# Nanobody design against an IS66 Orf2-like protein

The starting design was a 124-residue nanobody (VHH) with no reliably predicted position on its target, an IS66 Orf2-like protein, possibly represented here by a single domain. All structures and outcomes below are model predictions, and none was tested experimentally.

Target sequence: MLYDLLQTKHIYIVCGKTDLRKGIDGLASLIQQEYQLELYEDAVFLFCGNRQDRFKLLYWDGDGFLLCYKRIENGKLKWPRTKDEVRTLTNQQVRWLLEGLSIDQPRAILPGKKGVF

Starting nanobody: QVQLVESGGGLVQAGDSLRVSCAGSGFTFSDYNLGWFRQAPGKEREFVASINIYDRPLYADSVRGRFTISRDNAESMMYLQMNSLKPEDTAVYYCAAVDGPYVASRNPKRYDYWGQGTQVTVSS

Co-folded model of the target and the binder:
């Protein structure tokens, strides 16, 4: 379900700590006002707060905002801790993130991002 | 080798407009996130605007509504249109570039390549 939603989207991670008490309007305002990014174009935004066992996902589906809140019951995320930044993720990096791995895996073979020999 | 060269700086009066340009060479321009920073004498280099690989701009609050960043990937050019200039906008303006995933960052340390700067002076 979650991976299926992410497969065809531009995936953004909001680095650092976000106040997860914010709802749809608060998170949408953060993206539009603080980062001046477009919410309405096949974009999914990921947010993490102080506790690294949970995150929120904000997505516009064409007629409404979807806000997902997931708690990981058996592990913790390695969320990027640089503050006040947004970066893109590939689907593979999302998988690493959700498996509790760093999104930066320098020894990994990255399909589709590097040229073939 | 990656090179960035600014041009278009000058002396203008408050309220005037000025356009500065940044020419890139030695890299695939469309793969790079680009930015403008400025530094006034005795001050730290500060963020002005950026434009990511998806053509999305980010502006400092002090210039939002007055400045417009744009990029022309076919000509390997980035532009900063500066309208309603104020004496406080006086600085050396630097263009910057990075090959990476940061689509919204005001941090100069995220940028790997820098131009030499172009002086903008706004008199009252």
């Amino acid at each position: 379900m979650l991976y299926d939603l992410l497969q065809t989207k531009h995936i953004y991670i909001v680095c650092g700590k976000t106040d997860l008490r914010k709802g749809i309007d608060g998170l949408a305002s953060l993206i539009q006002q603080e980062y001046q990014l477009e919410l309405y174009e096949d974009a999914v935004f990921l947010f993490c707060g102080n506790r690294q066992d949970r995150f929120k996902l904000l997505y516009w589906d064409g007629d409404g905002f979807l806000l997902c809140y997931k708690r990981i019951e058996n592990g913790k995320l390695k969320w990027p801790r640089t503050k006040d930044e947004v970066r893109t993720l590939t689907n593979q990096q999302v998988r690493w993130l959700l498996e509790g791995l760093s999104i930066d895996q320098p020894r990994a073979i990255l399909p589709g991002k590097k040229g073939v020999f | 080798q990656v090179q960035l060269v600014e041009s278009g700086g000058g002396l203008v009066q408050a309220g005037d407009s000025l356009r500065v340009s940044c020419a890139g060479s030695g890299f695939t321009f469309s793969d790079y996130n680009l930015g403008w920073f400025r530094q006034a004498p005795g001050k730290e280099r500060e963020f002005v605007a950026s434009i990511n690989i998806y053509d999305r701009p980010l502006y400092a609050d002090s210039v939002r509504g007055r400045f417009t960043i744009s990029r022309d990937n076919a000509e390997s050019m980035m532009y900063l249109q500066m309208n309603s200039l104020k004496p406080e906008d006086t600085a050396v303006y630097y263009c910057a570039a990075v090959d990476g995933p940061y689509v919204a960052s005001r941090n100069p340390k995220r940028y790997d390549y820098w131009g030499q700067g172009t002086q903008v002076t706004v008199s009252s």

Residues are numbered sequentially along each chain, without an antibody numbering scheme. Substitutions were always in the nanobody, and each trial was built on and compared with the best design so far.

## The CDR2 and CDR3 loops

Trial 1 made P101A+Y102S in CDR3, where neither original residue had contacts that could be assigned. The variant ranked lower than the start. It also lacked a dependable pose, so the contacts offered no explanation for the cost of replacing these two rings with small side chains.

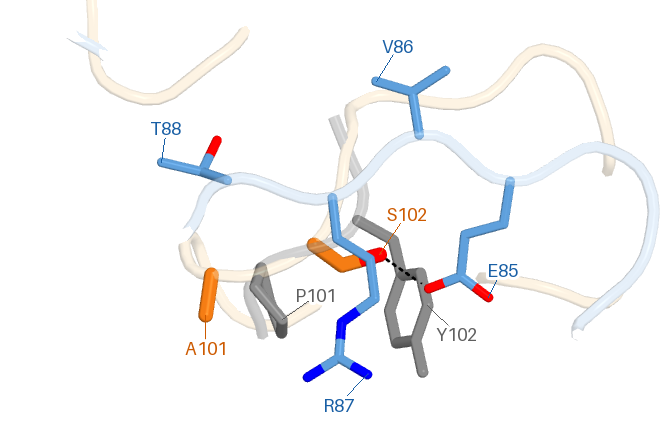
P101A+Y102S near target Glu85 to Thr88, with old side chains in gray, new ones in orange and target residues in blue. In every panel, a dashed line is a polar contact in that particular model; the text follows the consensus of the predictions, so the two can differ.

Trial 2 combined P57A in CDR2 with P101G+A104P in CDR3, again at positions without known partners. It scored below the start, and its placement remained uncertain. Removing two prolines and adding another probably changed the shapes available to the loops, but no contact could be tied to the result.

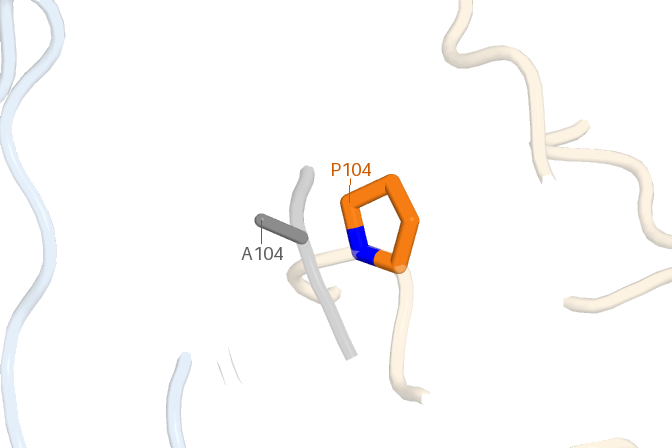
A104P, with the old binder laid onto the new pose and no target residue close enough to draw.

In trial 3, N52S+Y102F shortened a polar CDR2 side chain and removed a hydroxyl from CDR3. Neither old residue had a defined contact. The pair was computed to be unfavorable, and with the binder still not reliably placed, the cause was unclear.

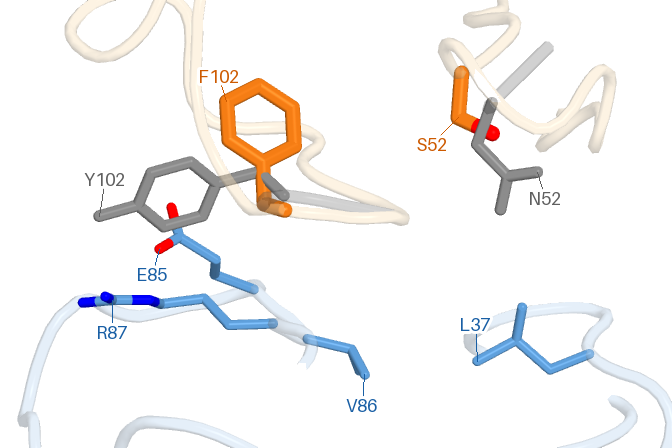
N52S+Y102F, shown with target Leu37, Glu85, Val86 and Arg87.

Trial 4 introduced N52E+P101R+V103P at three positions whose partners were likewise unknown. It ranked far higher than the start and became the best design so far, now with a defined pose. Glu52 hydrogen-bonded to target Tyr12, and Pro103 nestled among target Tyr12, Leu37, Val86, Arg87 and Thr88. Arg101 formed backbone hydrogen bonds with target Thr88 and lay against target Arg87, despite their like charges. Moving the proline may have let CDR3 align with the target strand while filling a partly hydrophobic patch, though no substitution could be credited alone.

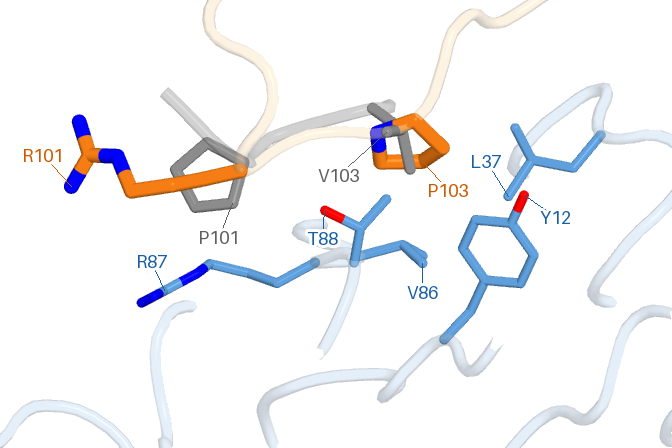
P101R+V103P beside target Tyr12, Leu37, Val86, Arg87 and Thr88.

Trial 5 made Y54D+Y102F. Tyr54 had only grazed target His10 and Thr90, while Tyr102 had rested on target Glu85 and Arg87. The variant scored above the best design so far, and both substitutions were carried forward. Asp54 gained a hydrogen bond to His10 and Phe102 kept the tyrosine's partners, although binder Arg56 lost its contact with target Glu41. A short carboxylate plausibly suited the histidine better than a loosely held ring. Y102F had also been in the lower-ranked trial 3, with a different companion and background, so its own effect remained unknown.

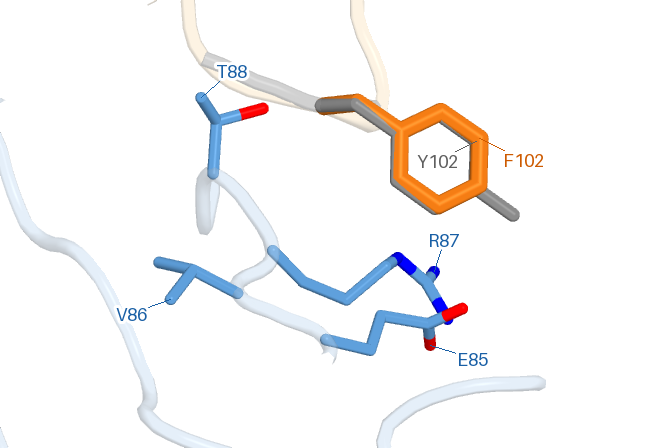
Y102F alongside target Glu85, Val86, Arg87 and Thr88.

## The CDR3 tip and its flanks

Trial 6 tested R101Y+F102S. Arg101 had lain against target Arg87 and hydrogen-bonded through its backbone to Arg87 and Thr88, while Phe102 had covered target Glu85 and Arg87. The design ranked far lower and could no longer be placed reliably. Serine could not supply the ring's broad contact surface, which may have outweighed any relief from removing the like-charge pair.

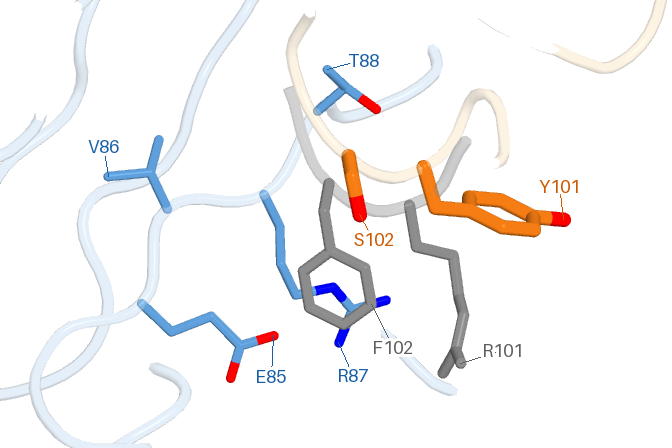
R101Y+F102S with the target segment from Glu85 to Thr88.

Trial 7 combined R56K+G100F+F102P. Arg56 had leaned on target His10, the Gly100 backbone had hydrogen-bonded to target Thr88, and Phe102 had lain over target Glu85 and Arg87. The combination was computed to be strongly unfavorable, leaving no trustworthy pose. A bulky residue in place of glycine and a proline in place of the aromatic ring could each have distorted CDR3 along the strand. The lysine's part could not be separated.

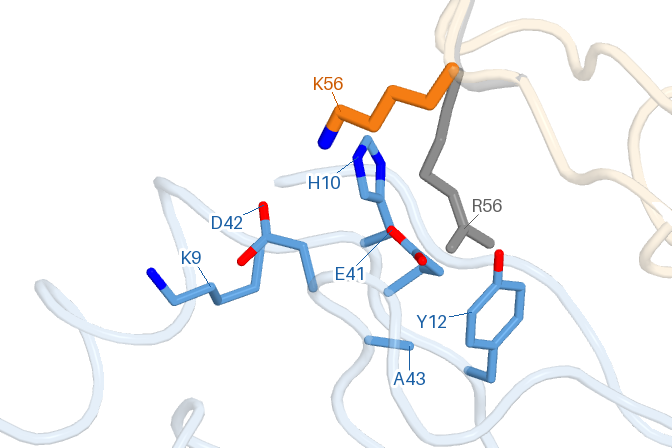
R56K near target His10, Tyr12 and Glu41, with the variant laid onto the earlier design's pose.

In trial 8, D54Y+R110S replaced the aspartate bonded to target His10 and an arginine that held target Asp84 through a salt bridge and a hydrogen bond to its backbone. This variant scored below the best design so far. Tyr54 again only brushed target His10 and Thr90, and Ser110 had no lasting partner. Binder Arg56 regained its contact with target Glu41, but that apparently did not offset the polar links lost in both loops.

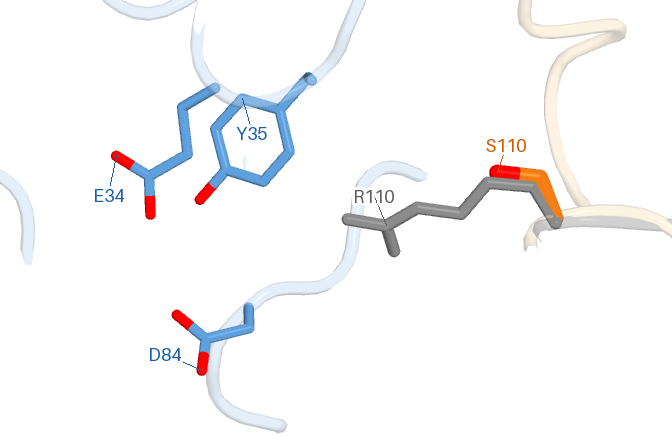
R110S, shown with target Glu34, Tyr35 and Asp84.

Trial 9 made R101D+R106Y. Arg101 had run along target Arg87 and Thr88. Arg106 had formed a salt bridge with target Glu38, and had both touched target Gln36 and paired with its backbone. The variant ranked far lower, although it kept a defined pose.

Asp101 retained the Thr88 bonds and gained a salt bridge with target Lys113, but no longer contacted Arg87. Tyr106 kept the Gln36 contacts and met Glu38 with a hydrogen bond and close packing. Elsewhere, binder Arg56 and Asn107 gained hydrogen bonds to target His10 and Gln36, respectively, and binder Arg64 formed a salt bridge with target Glu41. Losing the Glu38 salt bridge or the Arg87 contact may have mattered, but the contacts did not readily explain so large a drop.

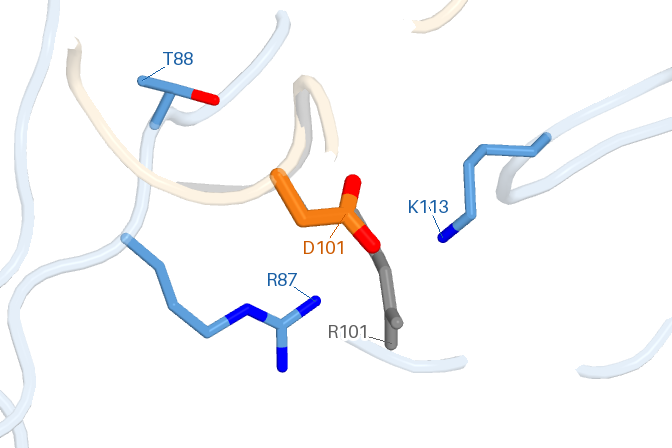
R101D with target Arg87, Thr88 and Lys113.

Trial 10, F102V+R110E, altered the ring lying on target Glu85 and Arg87 and the arginine paired with target Asp84. It scored far below the best design so far, and its position on the target became uncertain. Glutamate would have brought a negative charge toward Asp84, while valine offered less surface than phenylalanine. Either could have contributed.

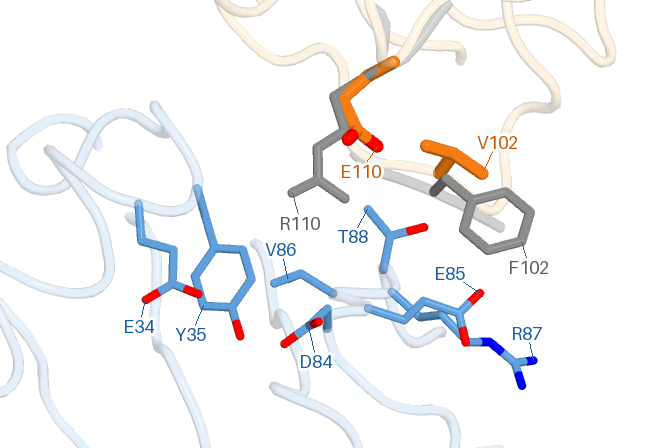
F102V+R110E, shown with target Glu34, Tyr35 and Asp84 to Thr88.

Trial 11 paired R101Y+S105K. Arg101 had contacted target Arg87 and Thr88, and Ser105 had hydrogen-bonded to the backbone of target Tyr35 and Gln36. The result ranked far lower, with no dependable pose. A long lysine probably could not reproduce the serine's close approach to the backbone. Tyr101 had now appeared in two sharply lower variants, which cast suspicion on it without isolating its effect.

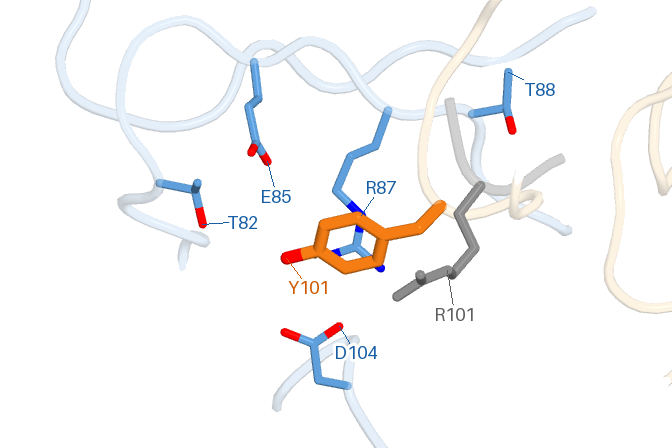
R101Y near target Thr82, Glu85, Arg87, Thr88 and Asp104.

Trial 12 made R101E+P103L+S105Y. The old residues had engaged target Arg87 and Thr88, the patch around target Tyr12 and Leu37, and the backbone of target Tyr35 and Gln36, respectively. The set was computed to be strongly unfavorable, and no reliable placement emerged. Glutamate might have complemented Arg87, but leucine removed the proline's backbone constraint and tyrosine added bulk at a close polar contact, so the loop may no longer have fit.

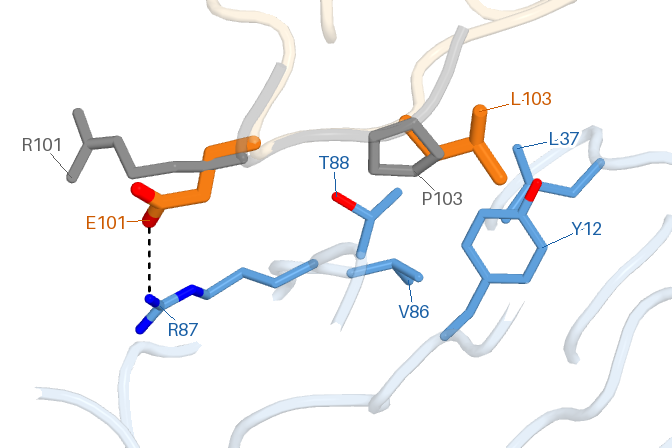
R101E+P103L beside target Tyr12, Leu37, Val86, Arg87 and Thr88.

## The CDR2 side of the interface

Trial 13 tried E52M+R110K. Glu52 had hydrogen-bonded to target Tyr12, and Arg110 had engaged both the side chain and backbone of target Asp84. The design ranked lower. Met52 settled against target His10 without the Tyr12 bond, while Lys110 kept the backbone hydrogen bond but lost the salt bridge. Positive charge alone thus seemed insufficient to reproduce the contacts of arginine's longer, forked side chain, though the methionine may also have accounted for the decline.

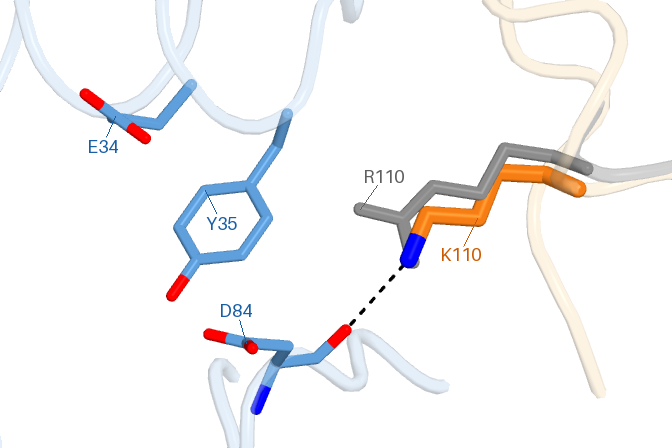
R110K, shown with target Glu34, Tyr35 and Asp84.

Trial 14 made N33H+E52R. Asn33 in CDR1 had made only glancing contact with target Thr88, and Glu52 had been bonded to target Tyr12. The variant scored far below the best design so far and lost its defined pose. Arginine could not accept a hydrogen bond from the tyrosine as glutamate could, and the larger histidine may have crowded Thr88.

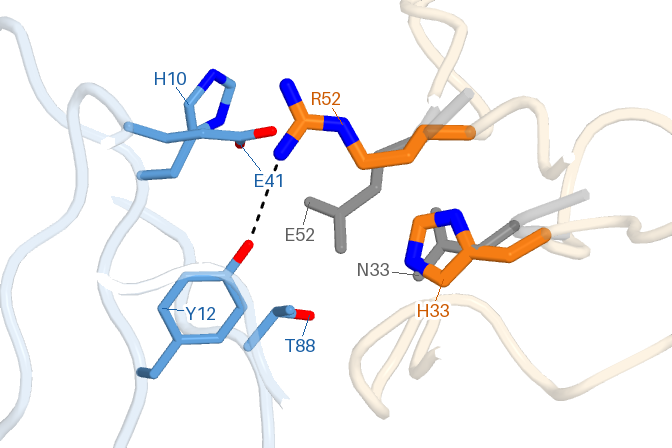
N33H+E52R with target His10, Tyr12, Glu41 and Thr88.

Trial 15 combined D54Y+R56K+A104H. Asp54 and Arg56 had both contacted target His10, while Ala104 had lightly touched target Leu37. The design ranked far lower and could not be positioned with confidence. D54Y had left the pose intact in trial 8, so the larger drop may have involved the lysine, also present in trial 7, or crowding by histidine next to binder Pro103.

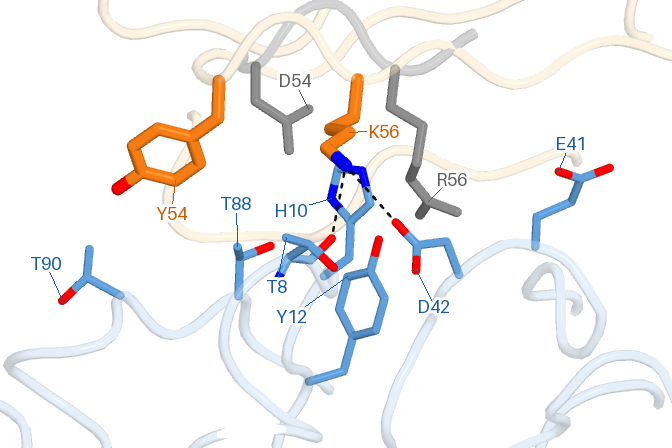
D54Y+R56K near target His10, Tyr12, Glu41 and Thr90.

Trial 16 made P57K+L58I. Pro57 had no persistent target partner, and Leu58 had rested against target Glu38 and Glu41. The variant ranked higher, and both substitutions were kept. Lys57 likewise had no regular partner and Ile58 kept the leucine's contacts, but their neighbors gained some. Binder Asp54 now also pressed against target His10, Arg56 hydrogen-bonded to the Glu38 backbone, and framework Arg64 formed a salt bridge with Glu41. The benefit may therefore have been indirect, from a reshaped CDR2 or from added positive charge near an acidic loop.

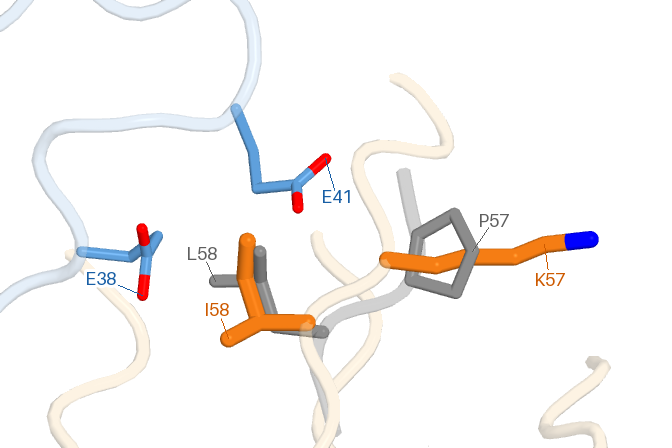
P57K+L58I, shown with target Glu38 and Glu41.

## The whole interface

The best design overall came from trial 16 and carried N52E+Y54D+P57K+L58I+P101R+Y102F+V103P. It ranked far higher than the start, with a confidently predicted interface.

Final nanobody: QVQLVESGGGLVQAGDSLRVSCAGSGFTFSDYNLGWFRQAPGKEREFVASIEIDDRKIYADSVRGRFTISRDNAESMMYLQMNSLKPEDTAVYYCAAVDGRFPASRNPKRYDYWGQGTQVTVSS

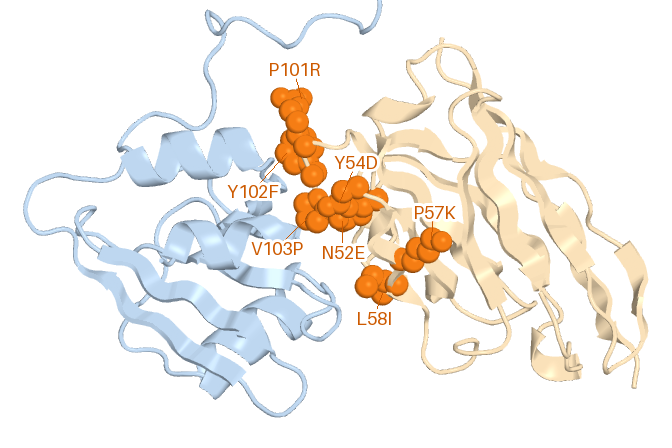
The final complex, with the target in pale blue, the binder in pale orange and side chains that differ from the start as orange spheres.

Because every trial changed several residues, the preferences at single positions remained inferences. At the center, the predictions favored a CDR3 that followed the target strand from Glu85 to Thr88. Binder Gly100 and Arg101 supplied backbone hydrogen bonds to Thr88, an aromatic ring at 102 covered Glu85 and Arg87, and a compact proline at 103 sat against Tyr12, Leu37 and the strand.

Around that core, they favored a small polar residue at binder position 105 for the backbone of target Tyr35 and Gln36, with Asn107 also meeting Gln36. Arginines at 106, 110 and 64 paired with target Glu38, Asp84 and Glu41, respectively. In CDR2, the preferred pattern was acidic side chains at 52 and 54 for target Tyr12 and His10, arginine at 56 reaching from those residues to the acidic loop, and isoleucine at 58 against Glu38 and Glu41, with lysine beside it at 57.

The predictions argued against combinations that added bulk at binder positions 100, 104 or 105, removed the ring at 102 or the proline at 103, or gave up the CDR2 carboxylates. They also disfavored every variant that replaced Arg56, Arg101, Arg106 or Arg110, even when lysine preserved the charge or the substitution removed an apparent repulsion.